# Mutating a minibinder against sporulation protein YabP

The target was sporulation protein YabP from Eubacteriales.

Target sequence: MVDPKITNEAKASHNLILNNRKKADMTGVTDVDNFNEDYILLHTELGYMEIRGSSLRIVKLDVENKKLSVEGEIAAIIYDDKSAKKATKGFWGK

Starting binder sequence: SPEDELSAREREFFEKALAERGLELKDVDVVQAVRYIKDGEEYVLVLVRIKGGSPNDFKLFRLNMSKLRQ

Co-folded model of the target and the binder:
């Protein structure tokens, strides 16, 4: 018997493990839109996501396996499937 | 960190991207370089700090290493 809810979570799942607000390990990350030491903007299977903090550093990015690890002082994790931060077109071209 | 050092080819792409913004390599400090593959193309994200600006004057460059022209 396959529970449709479990099947959907496994297929489209985005998981986040936050350790001591100093490390975030994520799955279901499909792209990195922008980042610096204060914030990281991400595309995930569930929409846009922002990490806010200080001294942020991406320590692992595996787009093919949809994994991302971030270290630093993490203050907020915010999901918004609208354009919560408008990416400038200059970075992507066009 | 050794991961933050750009290869000679990566530096060449980066210097061209800087020049398009009126900058030279001497005008920036590389803070981090992150590499990934997307849709069979190789990318390098280069986070820099602009020298002589405010302490938080960061810029992010996304270099498509697979767009090298023949």
């Amino acid at each position: 018997m396959v529970d449709p809810k479990i099947t959907n979570e496994a297929k489209a799942s985005h998981n986040l493990i936050l350790n001591n607000r100093k490390k975030a390990d994520m799955t279901g990350v499909t792209d990195v839109d922008n980042f610096n030491e204060d914030y990281i903007l991400l595309h995930t299977e569930l929409g846009y996501m922002e990490i806010r903090g200080s001294s942020l550093r991406i320590v692992k990015l595996d787009v093919e396996n949809k994994k991302l690890s971030v270290e630093g002082e993490i203050a907020a994790i915010i999901y918004d499937d609208k354009s919560a931060k408008k990416a400038t077109k200059g970075f992507w071209g066009k | 960190s050794p991961e933050d050092e750009l290869s000679a080819r990566e530096r060449e792409f980066f210097e061209k991207a800087l020049a398009e913004r009126g900058l030279e390599l001497k005008d920036v400090d590389v803070v981090q370089a992150v590499r990934y593959i997307k849709d069979g193309e190789e990318y390098v994200l280069v986070l820099v700090r602009i020298k002589g600006g405010s302490p938080n004057d960061f810029k992010l460059f996304r270099l498509n290493m697979s767009k090298l022209r023949q």

Every binding outcome here was computed from predicted structures, and nothing was measured.

## 1. R to V at position 62

The binder's R62, on strand 3, had no steady contact with the target. With valine in its place, the mutant was predicted to bind worse, so the starting design remained the incumbent, the best design so far.

The mutant could not be placed on the target with confidence. Valine gave up arginine's reach and positive charge, but no specific lost contact explained the result.

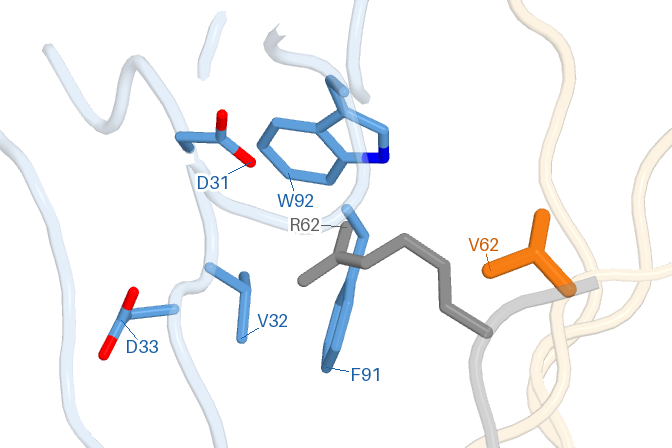
R to V at binder position 62, with the old side chain in gray, the new one in orange and target residues D31, V32, D33, F91 and W92 in blue. In every panel, a dashed line is a polar contact in that particular model; the text goes by what most predictions agree on, which may be fewer bonds.

## 2. R to L at position 62

This mutation replaced the same binder arginine, which lacked a regular partner on the target, with leucine. Following the change, the complex was predicted to be far less stable than the incumbent's, and R62 stayed.

No reliable binding arrangement emerged. Leucine reaches farther than valine but is equally nonpolar, so a little extra length apparently could not stand in for arginine.

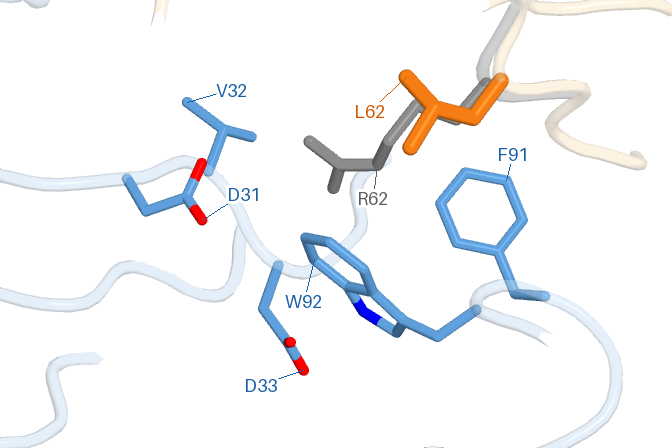
R to L at binder position 62, laid onto the incumbent's pose, with target D31, V32, D33, F91 and W92.

## 3. F to I at position 61

The binder's F61, also on strand 3, made no consistent contact with the target. Predicted affinity after its mutation to isoleucine was reduced, and the incumbent stood.

The mutant's placement was uncertain, and the contacts offered no explanation. The aromatic ring may have supported the binder's own fold in a way that a smaller, branched side chain could not.

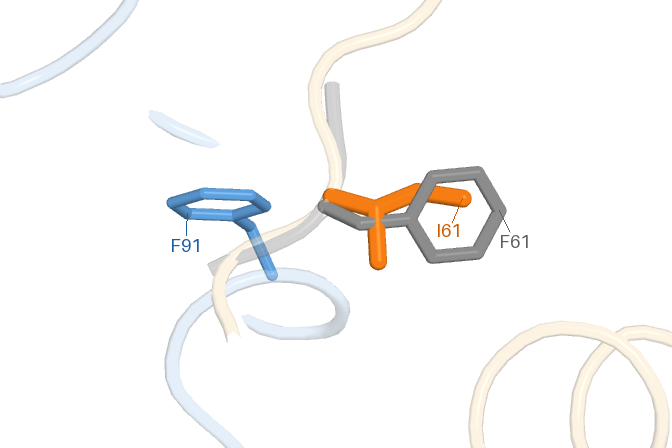
F to I at binder position 61, overlaid on the incumbent's pose, with target F91.

## 4. K to I at position 38

On strand 1, the binder's K38 rested against target V63. Modelled engagement of the target waned in the isoleucine mutant, so lysine was kept.

The new complex was too uncertain for its contacts to be read. Isoleucine might seem a natural partner for valine, but lysine also offers a hydrocarbon stretch for packing, and its flexibility or charged tip may have mattered as well.

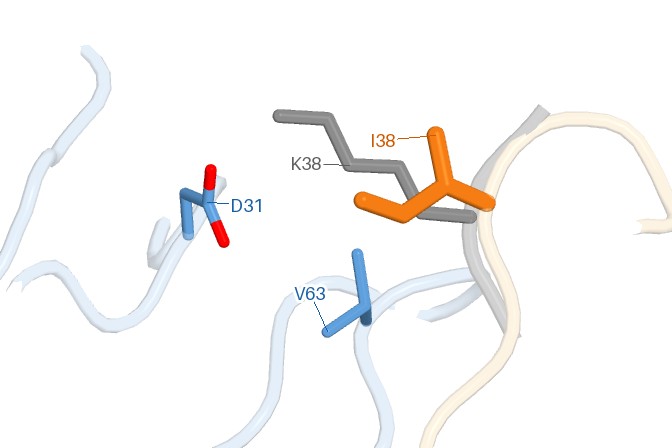
K to I at binder position 38, superimposed on the incumbent's pose, with target D31 and V63.

## 5. I to V at position 37

The binder's I37, on strand 1, only grazed target V63 and E64. Here valine kept predicted binding about steady, and the mutation was not carried forward.

V37 brushed the same two residues, while binder V34 gained packing against target F35. The methyl group removed from position 37 probably contributed little to so light a contact.

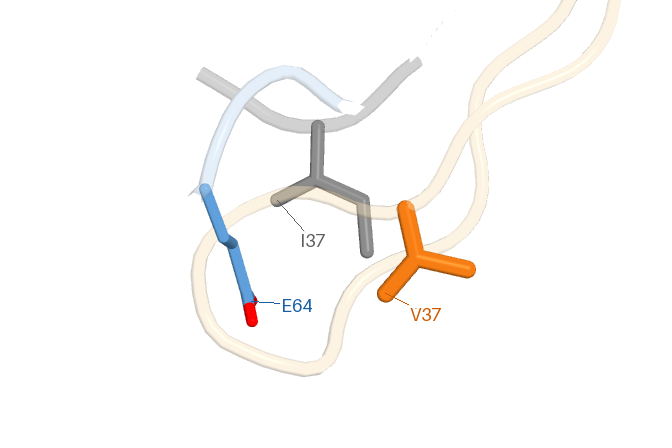
I to V at binder position 37, with target E64.

## 6. R to F at position 62

Phenylalanine put an aromatic ring in place of the binder's R62, which had no persistent target contact. This mutant was predicted to bind worse than the incumbent and was set aside.

It had no well-defined position on the target. Bulk alone seemed no substitute for arginine, which suggested a role for charge or hydrogen bonding.

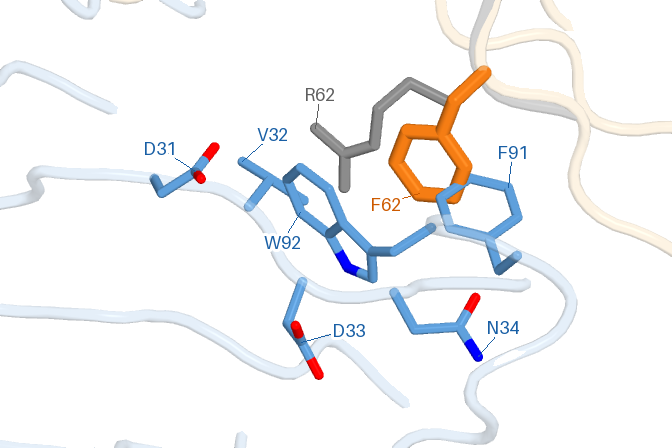
R to F at binder position 62, laid onto the incumbent's pose, with target D31, V32, D33, N34, F91 and W92.

## 7. Y to L at position 36

The binder's Y36, on strand 1, lay against target L61 and V63. Following its mutation to leucine, the modelled complex was less stable, and tyrosine was retained.

No dependable contacts could be assigned to L36. Although leucine is hydrophobic like both target residues, the broad tyrosine ring may have spanned the pair more effectively.

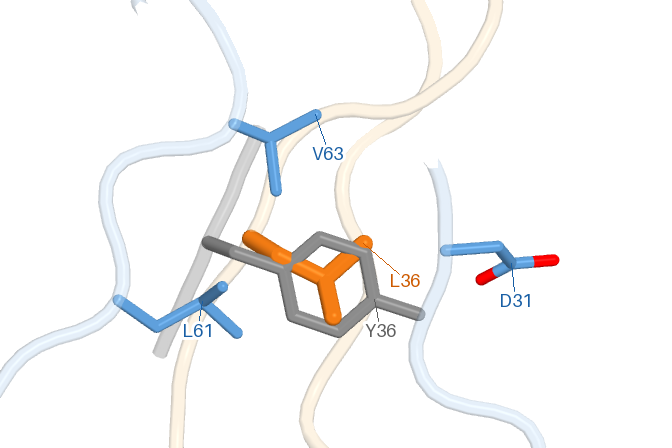
Y to L at binder position 36, with target D31, L61 and V63.

## 8. L to F at position 45

On strand 2, the binder's L45 packed against target V32. Predicted affinity after the mutation to phenylalanine was greatly improved, and this mutant became the incumbent.

F45 kept the contact with target V32 and also reached F35 and L61, while binder V34 gained packing against target F35. The larger, flat ring probably covered a hydrophobic patch that leucine had only partly occupied, shielding more nonpolar surface from water.

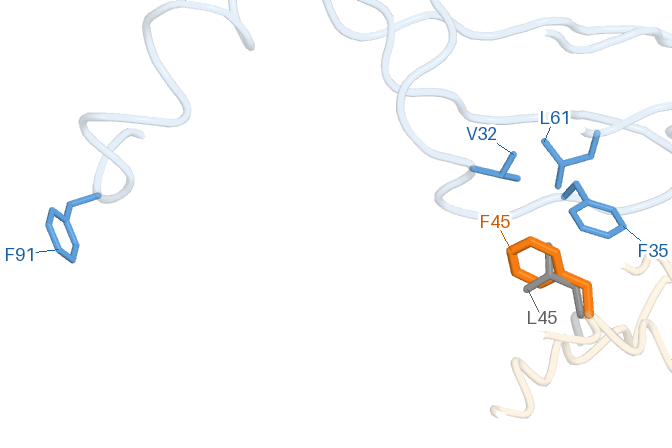
L to F at binder position 45, with target V32, F35, L61 and F91.

## 9. R to I at position 62

In the new incumbent, binder R62 formed a salt bridge with target D31 and a hydrogen bond to the backbone of target V32. Predicted engagement by the isoleucine mutant waned sharply, so arginine stayed.

The mutant's binding mode was unresolved. An isoleucine side chain can make neither polar interaction, which may have contributed. That was probably only part of the reason, since replacing R62 had also hurt in the starting design, where these contacts were not established.

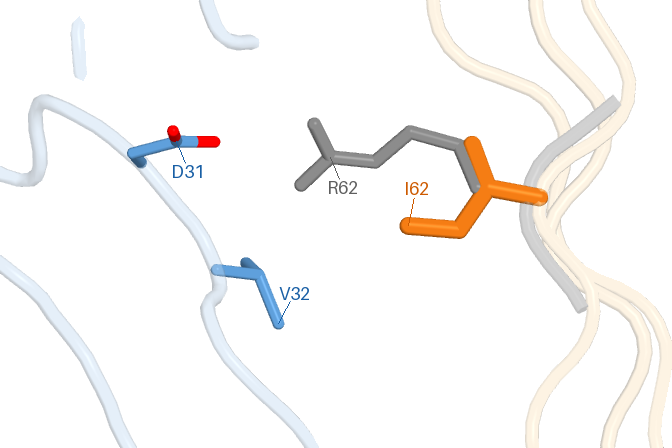
R to I at binder position 62, overlaid on the incumbent's pose, with target D31 and V32.

## 10. N to H at position 56

The binder's N56, in a loop, made only glancing contact with target D38. Here histidine raised predicted binding, and the design carrying both F45 and H56 became the incumbent.

H56 formed a hydrogen bond with target D38 and also packed against it. Histidine's ring can donate a hydrogen bond to a carboxylate, and its greater reach and surface probably let it close a gap that asparagine had left.

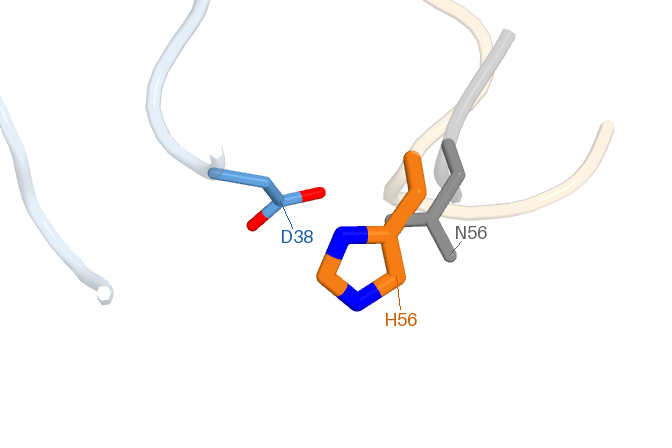
N to H at binder position 56, with target D38.

## 11. I to V at position 37

The binder's I37 now packed against target E64, giving this mutation a different setting. The valine mutant was predicted to bind much like the incumbent, which kept its place.

V37 only skimmed target V63 and E64. Since the contact loosened at no clear cost, packing from this position seemed to add little.

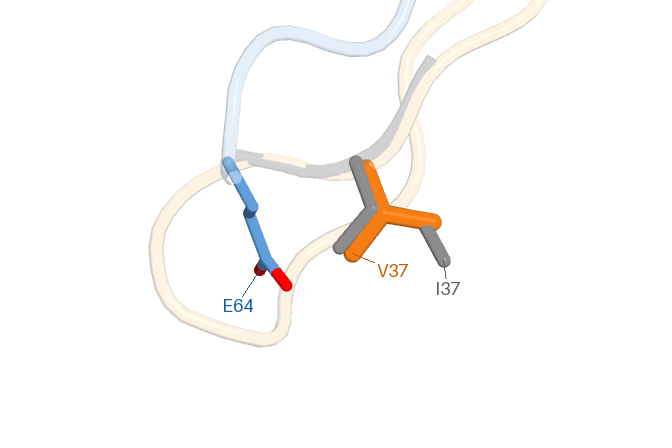
I to V at position 37 of the binder carrying F45 and H56, with target E64.

## 12. L to E at position 25

The binder's L25 sat in a loop and had no lasting contact with the target. Following its mutation to glutamate, the complex was predicted to be about equally stable, and the change was not adopted.

E25 found no target partner either. Even a switch from nonpolar to charged was tolerated, probably because the position lay away from the interface.

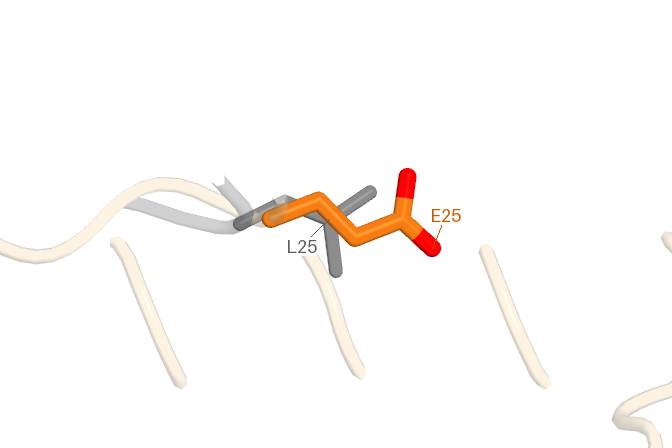
L to E at binder position 25, with no target residue near enough to be drawn.

## 13. F to D at position 45

The binder's F45 lay against target V32, F35 and L61. Computed affinity after the mutation to aspartate was greatly reduced, and phenylalanine was kept.

No trustworthy pose was found for the mutant. Aspartate removed the ring and offered a short, charged group to a nonpolar patch, where shedding its surrounding water would probably have been costly.

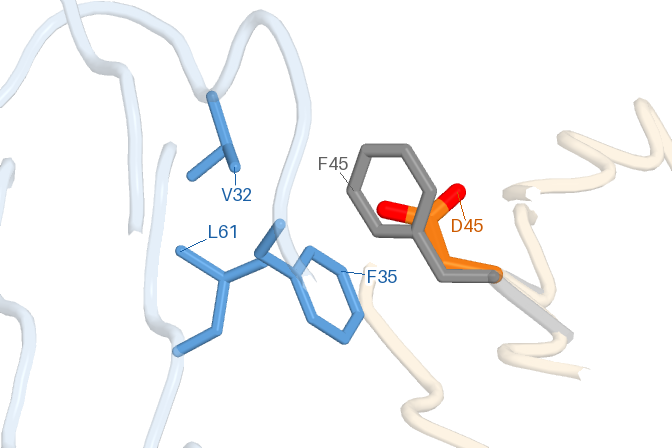
F to D at binder position 45, superimposed on the incumbent's pose, with target V32, F35 and L61.

## 14. F to S at position 45

Serine, small and uncharged, replaced the binder ring that touched target V32, F35 and L61. Predicted engagement by this mutant fell steeply, leaving the incumbent in place.

S45 retained only the contact with target F35. Binder R62 regained a salt bridge with target D31, which the incumbent lacked, but this did not compensate. A large loss without any added charge suggested that hydrophobic coverage itself mattered here.

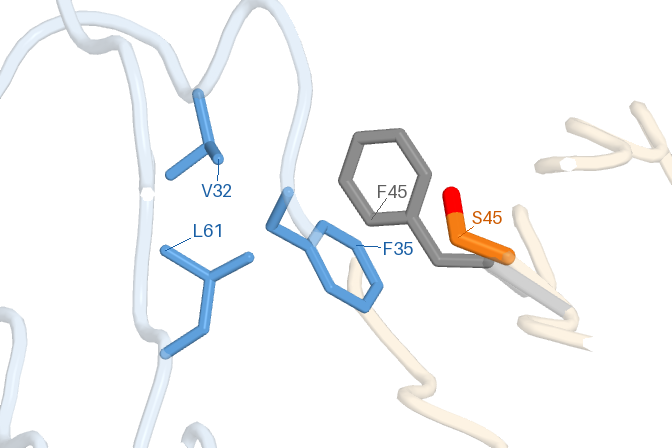
F to S at binder position 45, with target V32, F35 and L61.

## 15. L to W at position 60

On strand 3, the binder's L60 sat against target N34 and F35. Here tryptophan lowered predicted binding by a wide margin, and leucine stayed.

The mutant's position on the target was uncertain. Tryptophan preserved the hydrophobic character, so its rigid double ring may simply have been too large for the space.

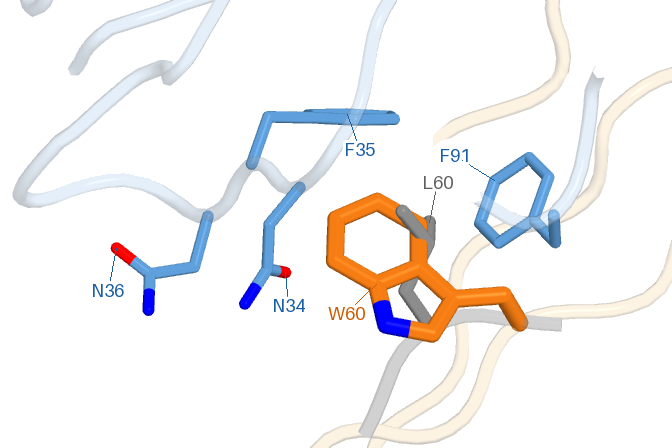
L to W at binder position 60, with target N34, F35, N36 and F91.

## 16. L to K at position 60

This mutation put lysine where binder L60 had met target N34 and F35. The mutant was predicted to bind far worse than the incumbent and was dropped.

Its contacts could not be established. A flexible lysine is less likely to clash than tryptophan, but its charge probably suited the neighboring ring of target F35 poorly. Together, the two mutants suggested that both size and nonpolar character counted.

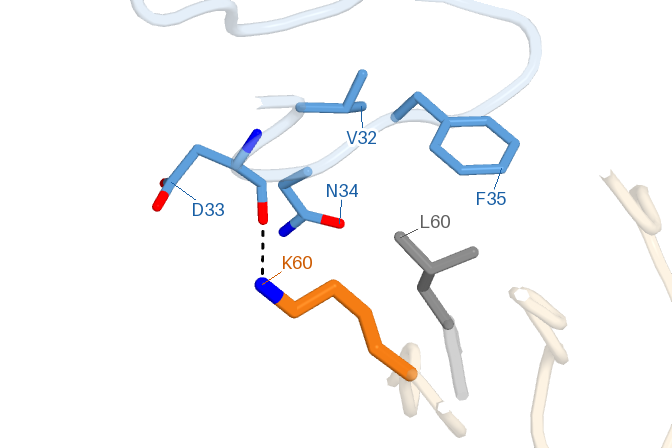
L to K at binder position 60, with target V32, D33, N34 and F35.

## 17. R to E at position 49

The binder's R49, on strand 2, formed a salt bridge with target E37. Following the charge reversal to glutamate, the modelled complex was about as stable as before, and the incumbent was retained.

E49 lost the bridge and made no regular target contact. The pair had apparently contributed little, perhaps because water competed well for both charges.

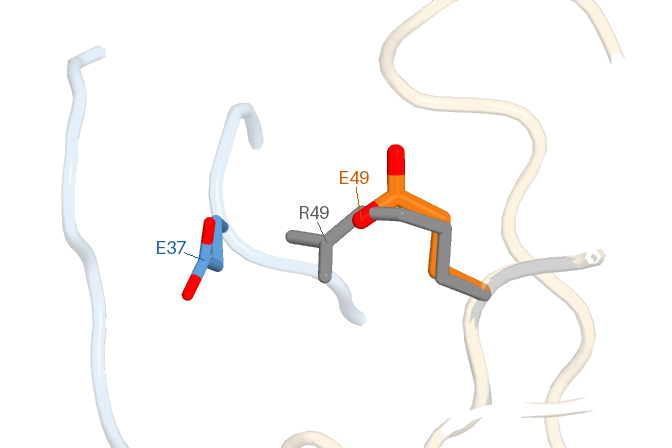
R to E at binder position 49, with target E37.

## 18. F to W at position 45

Tryptophan enlarged the aromatic side chain of binder F45, which contacted target V32, F35 and L61. Predicted affinity after this mutation was reduced, so F45 remained.

W45 packed against target F35 alone. The bigger ring probably could not settle into the orientation that let phenylalanine reach all three residues. Its hydrophobic surface may explain why the loss was milder than with aspartate or serine.

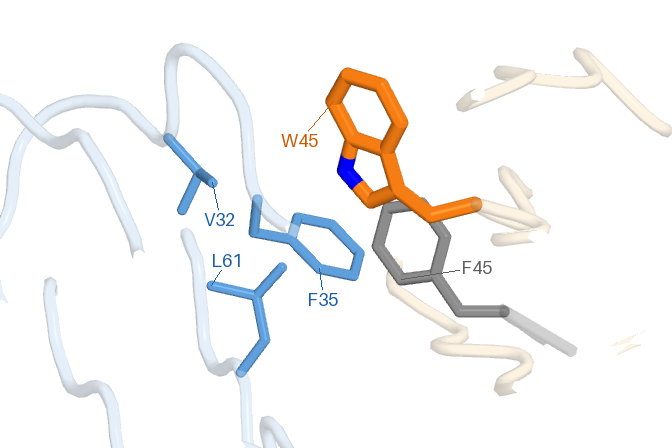
F to W at binder position 45, with target V32, F35 and L61.

## The final design and what the predictions favored

The best design overall carried two mutations, L to F at position 45 and N to H at position 56. It was predicted to bind far better than the starting design, with a confidently modelled interface.

Final binder sequence: SPEDELSAREREFFEKALAERGLELKDVDVVQAVRYIKDGEEYVFVLVRIKGGSPHDFKLFRLNMSKLRQ

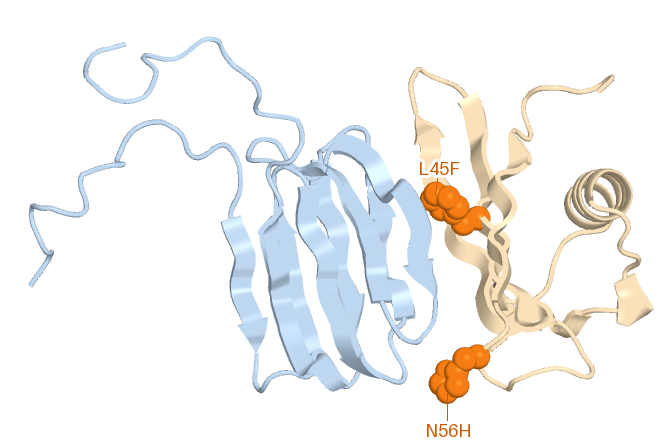
The whole final complex, with the target in pale blue, the binder in pale orange and the mutated side chains F45 and H56 as orange spheres.

The predictions favored closely fitted hydrophobic side chains over target V32, F35, I58, L61 and V63. At binder position 45, phenylalanine did better than smaller, polar, charged or larger alternatives. At position 60, leucine against target N34 and F35 was strongly preferred to tryptophan or lysine. Binder Y36, over target L61 and V63, outperformed leucine.

Around this patch, the predictions favored particular polar residues. Histidine at binder position 56 supplied a hydrogen bond and packing to target D38. Binder K38, preferred to isoleucine, touched target V63 and formed a salt bridge with D31 in the final model. Binder R62 beat every hydrophobic replacement tried, although its contacts came and went and were absent from the final interface.

Other contacts were never tested by mutation. Binder V34 packed against target F35, I58 and L61, binder L47 against target F35 and N36, and binder F58 against target N36 and E37. Binder D4, V31 and Q32 engaged target R57, and Q32 also hydrogen-bonded to the backbone of target I58.

The mutations tried at binder positions 25, 37 and 49 made little predicted difference. What the predictions argued against was shrinking or enlarging the binder's F45, placing charge or excess bulk at positions 45 and 60, trading the rings of Y36 or F61 for branched side chains, and making K38 or R62 nonpolar.